Client: My target is a YlxR family protein from Actinomycetota: MTPRRTCIGCRRVRPQDELVRVARTAQGELVLSRRQPGRGAWLCPGSPVCLAAAERRGGFARALRASVSAEAVATLRERLGA

The starting nanobody, numbered sequentially, is: QVQLVESGGGLVQPGGSLRLSCAASGFTVRSYSMAWFRQAPGKEREGVSWLFPDTTAATYVDSVKDRFTISRHNANNTVYLQMNMLKPEDTAIYYCAAAKEPPYIRDPNSYEYWGQGTQVTVSS

Backbone model:
């Protein structure tokens, strides 16, 4: 059974195989990684709406329990093609 | 030695379907970012669809949404692109691409490995 995770944008619960994991590096960059240690934020792939909602509501900082700069989110948006 | 080999291209009428295959060797497709790009005559190579590592999560360029499906079959180390409701505008050489490090998914320069391409022609 695949663990289920909540998208930090739309707040819907989905199997984690249907989501991407965003992690924060020690330098404060947001990366897509299942291997980066620490907390993860889960997000619907290819959804500019979910990304924008997560940013607007402080969802990255809350899920990652760390500050998240606007630049870090902007770089993530470019990586995701949103 | 890393190799990507595309197959499954061909000539099809508008509205038809094709399934492209990208057989990989020298790495495990499960753990890589995998993508399909395409290049029409006289145009820049553009991203079509993307798979993220260790997940079934996928994304698509808007022009192919709901018509194309990318998938990964880990047992045979192959990525597929199911292409339905094909249009003349989909005519292009389709390339499989792979990156171990997280790429900027729309930037071809972010991908480490490429196949030689397979031609898809949708004749009107």
């Amino acid at each position: 059974m695949t663990p289920r995770r909540t998208c930090i944008g739309c707040r819907r619960v989905r199997p984690q195989d249907e989501l991407v994991r965003v992690a924060r590096t020690a330098q404060g960059e947001l990366v897509l990684s299942r291997r980066q240690p620490g907390r993860g934020a889960w997000l619907c792939p290819g959804s500019p709406v979910c990304l924008a909602a997560a940013e607007r509501r402080g969802g990255f900082a809350r899920a990652l329990r760390a500050s998240v700069s606007a630049e870090a989110v902007a770089t993530l948006r470019e990586r995701l093609g949103a | 030695q890393v190799q990507l080999v595309e197959s499954g291209g061909g000539l099809v009428q508008p509205g038809g379907s094709l399934r492209l295959s990208c057989a990989a060797s020298g790495f495990t497709v499960r753990s890589y970012s995998m993508a399909w790009f395409r290049q029409a005559p006289g145009k820049e190579r553009e991203g079509v669809s993307w798979l993220f590592p260790d997940t079934t999560a996928a994304t698509y360029v808007d022009s192919v949404k709901d018509r194309f499906t990318i998938s990964r079959h880990n047992a045979n180390n192959t990525v597929y692109l199911q292409m339905n409701m094909l249009k003349p505008e989909d005519t292009a050489i389709y390339y499989c691409a792979a990156a171990k490090e997280p790429p900027y998914i729309r930037d071809p320069n972010s991908y480490e490995y490429w196949g030689q391409g397979t031609q898809v022609t949708v004749s009107s």

Consultant: Nothing here has been made or measured; all structures and binding effects are predictions.

Client: Round one swaps T55V and T59V in the binder's CDR2. What happens?

Consultant: Predicted binding is improved. Thr55 hydrogen-bonds to the backbone of target Asp17 and Leu19, whereas Val55 packs against Glu18, Leu19 and Val20. Thr59 only grazes target Gly46; Val59 rests on both Pro45 and Gly46. Replacing hydroxyls with methyls probably suits these largely nonpolar patches, even though binder Asp54 loses a backbone hydrogen bond to target Arg34. This becomes the parent sequence.

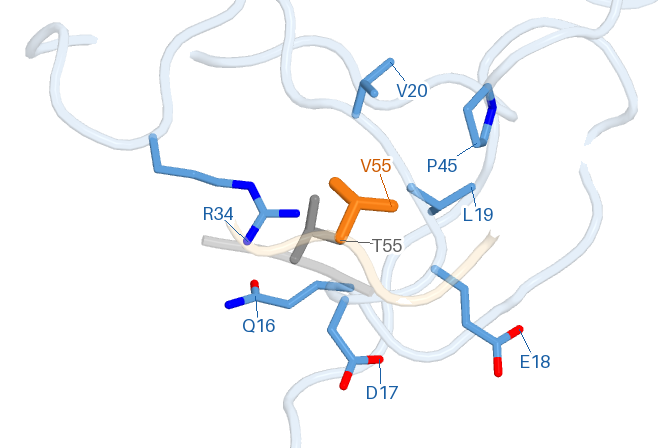
T55V near target Asp17 to Val20, with the old side chain gray, the new one orange and target residues blue. Dashes in these pictures mark polar contacts in a single prediction; the text follows the consensus of the predictions, so the two can differ.

Client: What about T56N in CDR2 with Y104D in CDR3?

Consultant: Computed binding drops sharply, and no reliable pose emerges. In the parent, Thr56 grips target Asp17 through backbone and side-chain hydrogen bonds, while Tyr104 lies against target Glu78 and Arg79. Aspartate would remove that ring and put a negative charge near Glu78, though either swap could be responsible.

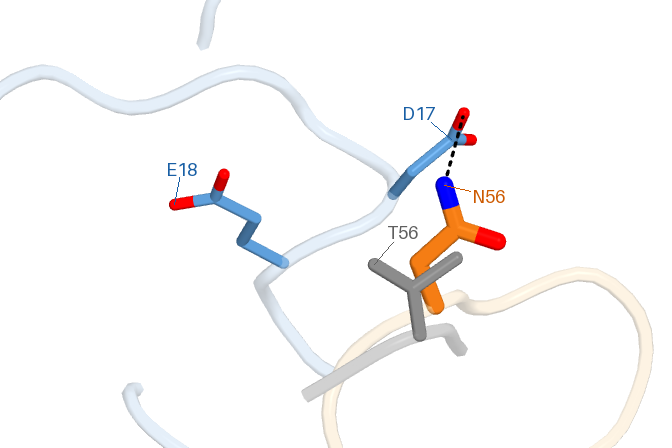
T56N beside target Asp17 and Glu18.

Client: And T56N paired with P103G in CDR3?

Consultant: Predicted binding is greatly reduced, again without a trustworthy pose. Binder Pro103 only brushes target Arg79, but glycine could loosen the loop. Asparagine may also fit Asp17 less well than the compact threonine.

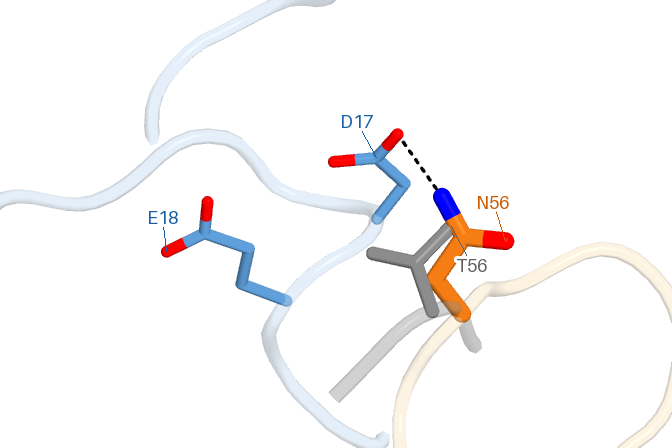
T56N with target Asp17 and Glu18.

Client: Suppose we use T56I and Y104L?

Consultant: Computed binding goes down steeply, and the placement is uncertain. Isoleucine keeps threonine's branching but lacks a hydroxyl to offer the backbone of target Asp17. Leucine may cover target Glu78 and Arg79 less well than a flat ring.

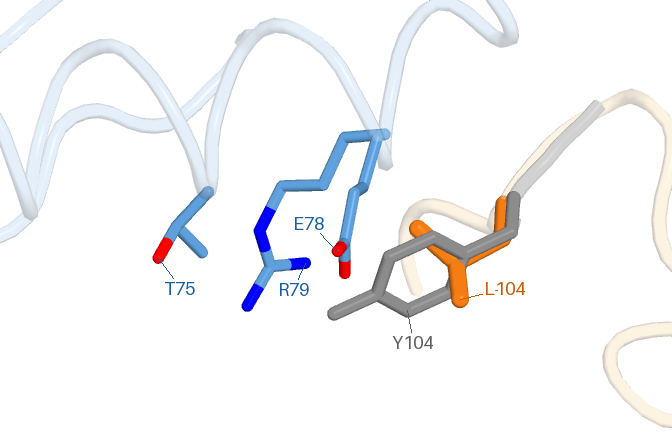
Y104L near target Thr75, Glu78 and Arg79.

Client: How do A57S in CDR2 and R106D in CDR3 fare?

Consultant: Predicted binding is reduced, with no dependable pose. Binder Ala57 touches target Glu18, and Arg106 hydrogen-bonds to the backbone of target Gly81. Serine adds polarity at a packing site, while aspartate reverses the charge and probably cannot replace that bond.

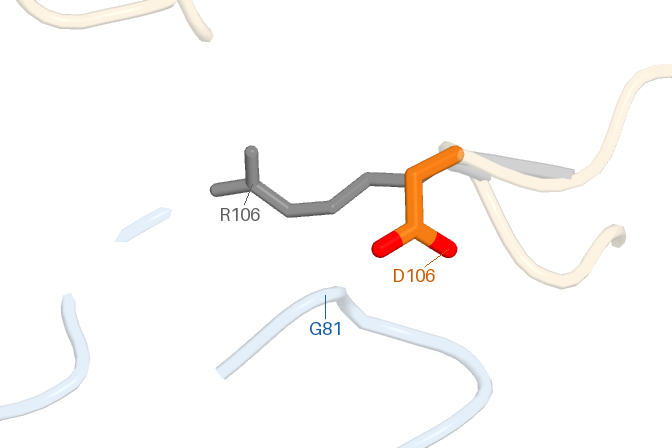
R106D overlaid on the parent pose beside target Gly81.

Client: Next, T56N with R106H?

Consultant: Computed binding goes down. There is no reliable structure to inspect, but histidine may lack arginine's reach toward target Gly81, and the hold on Asp17 is again altered. T56N keeps appearing in weaker predictions, though never on its own.

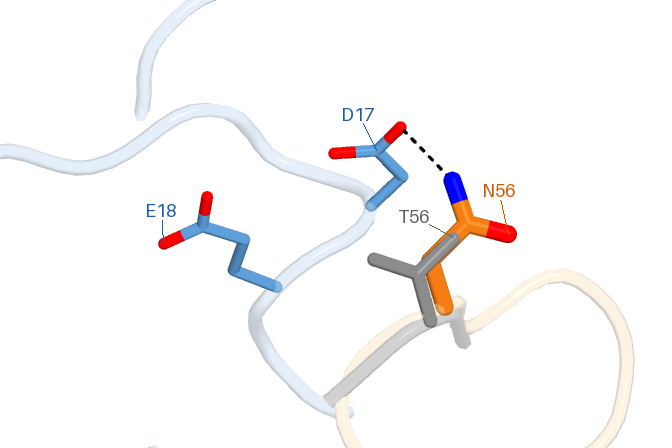
T56N next to target Asp17 and Glu18.

Client: What do F52A in CDR2 and I105W in CDR3 do?

Consultant: They reduce predicted binding greatly and leave the pose unresolved. Binder Phe52 sits in a hydrophobic cluster of target Val20, Leu32, Pro45 and Leu80, which alanine would presumably leave unfilled. Ile105 also touches Leu80 and shares a backbone hydrogen bond with Arg79; tryptophan may crowd that spot.

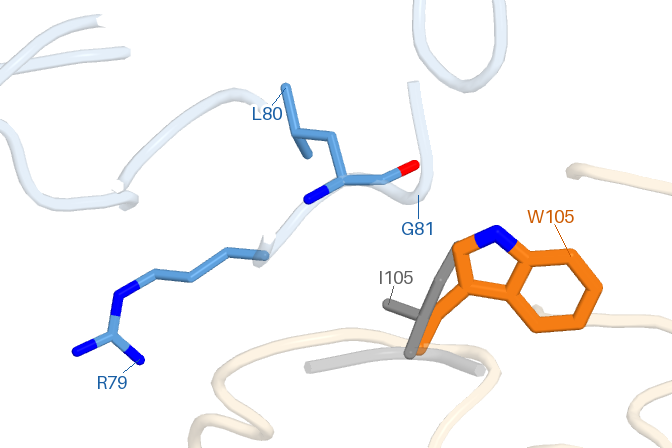
I105W overlaid on the parent pose near target Arg79, Leu80 and Gly81.

Client: Now D54Y in CDR2 with Y104F?

Consultant: Computed binding goes up. Tyr54 keeps aspartate's contact with target Arg34 and adds a hydrogen bond to Arg35. Phe104 keeps Glu78 and Arg79 and also reaches Thr75, so a ring without a hydroxyl may settle better on that target helix. Binder Ala57 also packs on target Pro45. The credit cannot be divided, and both swaps join the parent sequence.

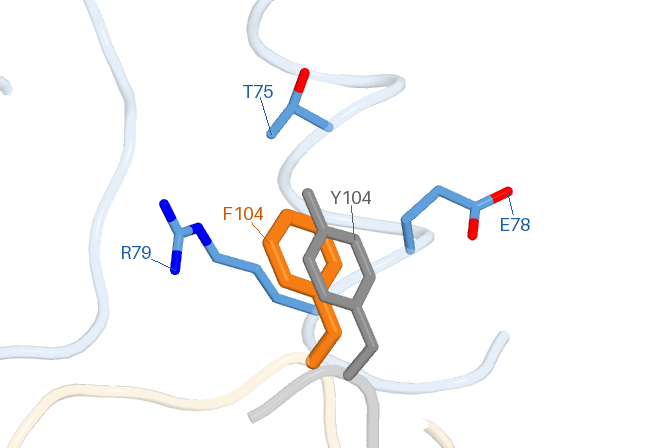
Y104F against target Thr75, Glu78 and Arg79.

Client: What if we apply V55T and V59T to that parent?

Consultant: Predicted binding is reduced. Thr55 regains a hydrogen bond to the backbone of target Asp17 but gives up packing on Glu18, Leu19 and Val20. Thr59 loses Pro45 and scarcely meets Gly46. This mirrors round one, supporting the valines as a pair, so they stay.

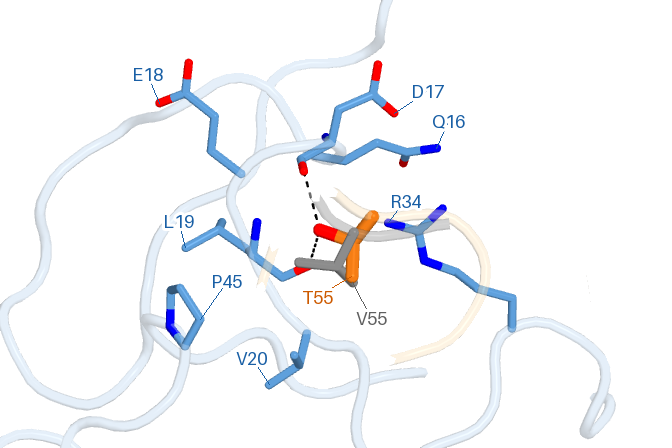
V55T near target Asp17, Glu18, Leu19 and Val20.

Client: How about F52V with P102W in CDR3?

Consultant: A large fall in computed binding follows, with no credible pose. Valine is hydrophobic but probably too small to span the cluster Phe52 fills. Binder Pro102 hydrogen-bonds through its backbone to target Arg79, and a bulky, less constrained tryptophan could disturb that geometry.

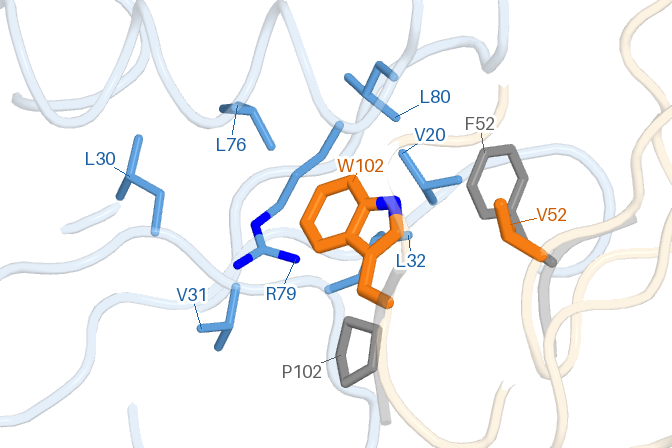
P102W and F52V near target Val20, Leu32, Arg79 and Leu80.

Client: And two lysines, V55K and R106K?

Consultant: Predicted binding is heavily reduced, and the binder has no settled position. Lys55 would bring a charge to where valine packs on target Leu19 and Val20. Lys106 keeps arginine's charge but may not reproduce its hydrogen bond to target Gly81.

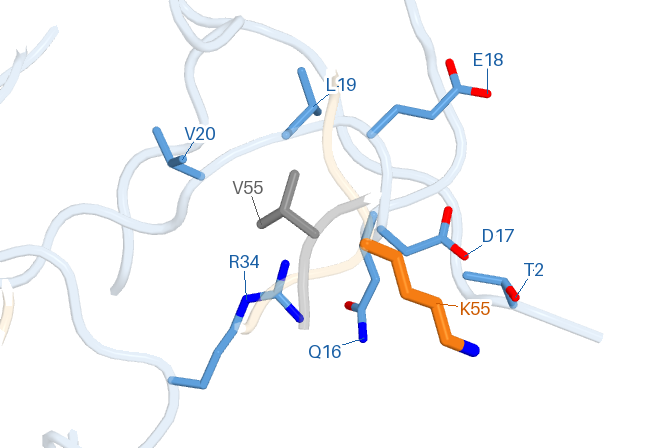
V55K overlaid on the parent pose near target Asp17 to Val20.

Client: What comes of V59K with I105F?

Consultant: Computed binding goes far down, without a convincing pose. Lysine seems a poor match for target Pro45 and Gly46, where Val59 rests. Phenylalanine is nonpolar like Ile105, but its ring may fit awkwardly against target Arg79, Leu80 and Gly81.

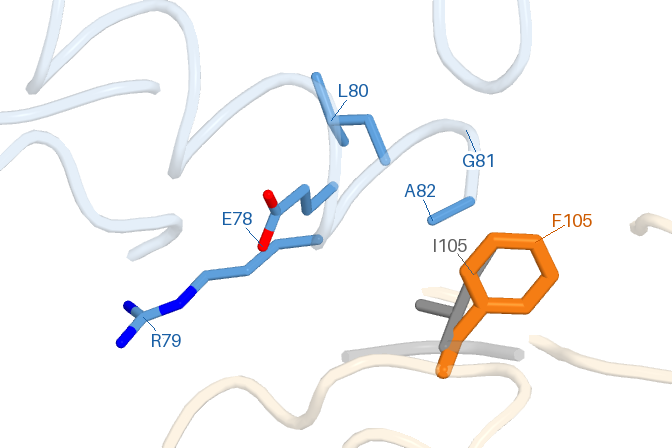
I105F beside target Arg79, Leu80 and Gly81.

Client: Then T56D and V59Q?

Consultant: Predicted binding is much reduced. Asp56 keeps the backbone-to-backbone bond with target Asp17, but loses threonine's side-chain bond and sets one negative charge near another. Gln59 touches only target Gly46, and both it and binder Ala57 lose Pro45. Repulsion and poorer packing may both contribute.

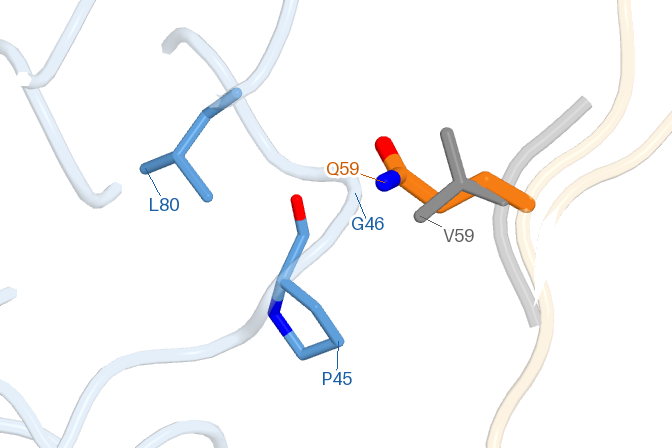
V59Q near target Pro45, Gly46 and Leu80.

Client: What about A57I with P103Y?

Consultant: Computed binding falls substantially. Ile57 touches target Glu18 and Pro45, just as alanine does. Tyr103 gains packing on target Arg79 and a hydrogen bond to Glu29, while binder Phe104 loses Thr75 and Ile105 loses Gly81. The added bulk may shift CDR3, but the contacts hardly explain so large a drop.

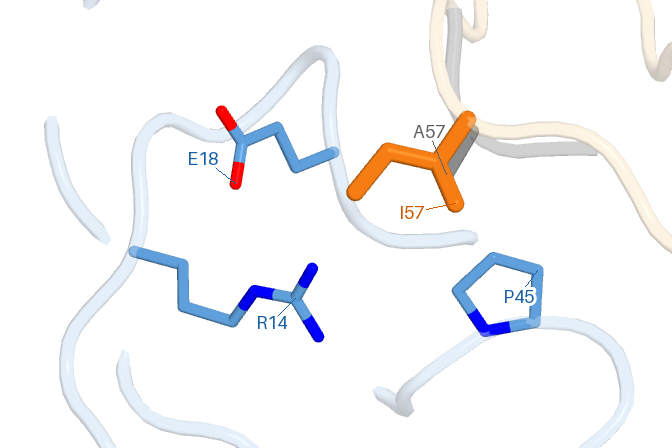
A57I near target Arg14, Glu18 and Pro45.

Client: How do the conservative swaps F104Y and I105L turn out?

Consultant: Predicted binding is reduced. Tyr104 loses target Thr75. Leu105 keeps the backbone bond to target Arg79 but packs only on Leu80, where isoleucine also covers Arg79 and Gly81. Exact shape appears to matter along this helix.

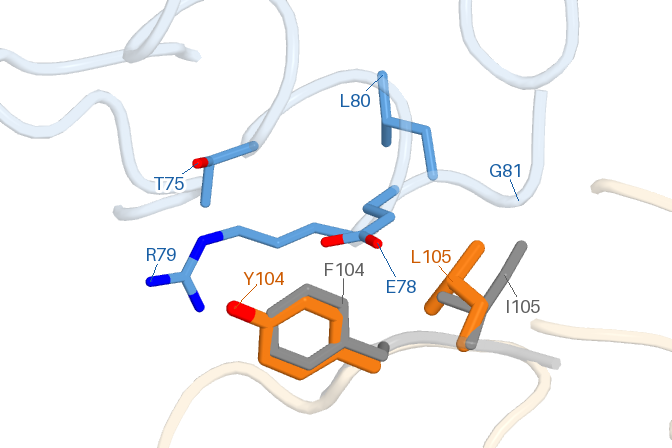
I105L and F104Y along target Thr75 and Glu78 to Gly81.

Client: And P53A with Y54E, both in CDR2?

Consultant: Predicted binding is greatly improved. Pro53 only skims target Arg34, and Ala53 makes no lasting contact. Glu54 gives up tyrosine's packing on Arg34 and its bond to Arg35, merely brushing Arg34 and Asp17. These contacts do not explain the gain. Alanine might relax the loop, or glutamate might suit the nearby target arginines, but neither swap is tested alone. Both are kept.

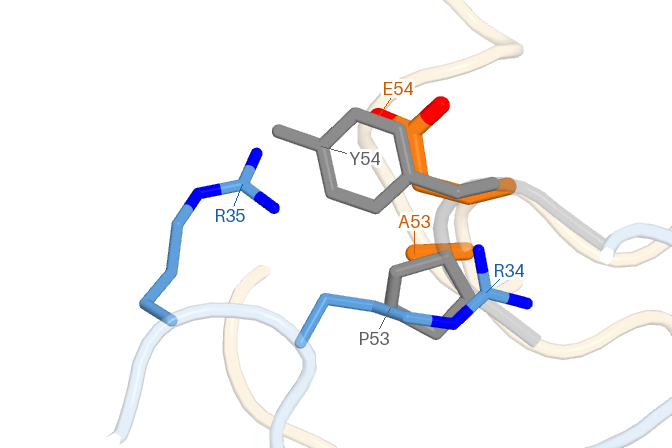
Y54E and P53A near target Arg34 and Arg35.

Client: Which design is best overall?

Consultant: That last one, carrying P53A, D54E, T55V, T59V and Y104F relative to the start. Its predicted binding is greatly improved over the original, and its interface is modelled with confidence.

Its sequence is: QVQLVESGGGLVQPGGSLRLSCAASGFTVRSYSMAWFRQAPGKEREGVSWLFAEVTAAVYVDSVKDRFTISRHNANNTVYLQMNMLKPEDTAIYYCAAAKEPPFIRDPNSYEYWGQGTQVTVSS

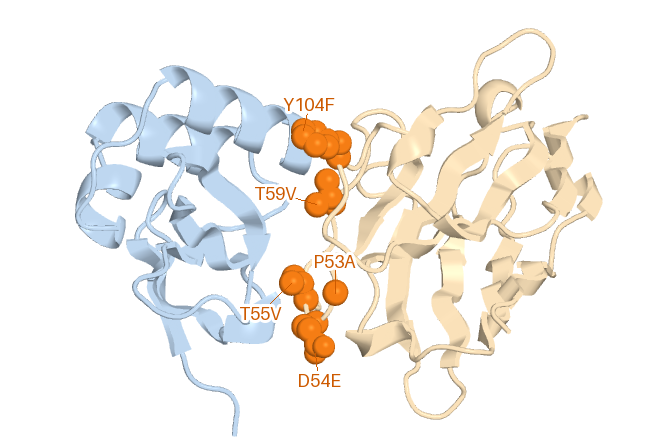
The final complex, with the target pale blue, the binder pale orange and side chains that differ from the start as orange spheres.

Client: So what does this target want from a binder?

Consultant: The predictions favor close nonpolar packing around a few hydrogen bonds to the target's backbone. In CDR2, they favor aromatic Phe52 in the Val20, Leu32, Pro45 and Leu80 cluster, Val55 on Leu19, Thr56 with its hydroxyl bonded to Asp17, and small nonpolar Ala57 and Val59 by Pro45. Ala53 with Glu54 is favored too, despite little direct contact.

In CDR3, they favor the backbones of Pro102 and Ile105 bonding to target Arg79, the Phe104 ring on Thr75, Glu78 and Arg79, branched Ile105 on Leu80, and long Arg106 reaching Gly81.

Since swaps come in pairs, individual preferences remain inferences. On that basis, avoid shrinking Phe52, polar or charged residues at binder positions 55 and 59, replacing Thr56 (especially with an acid beside target Asp17), and extra bulk at 57, 102, 103 or 105.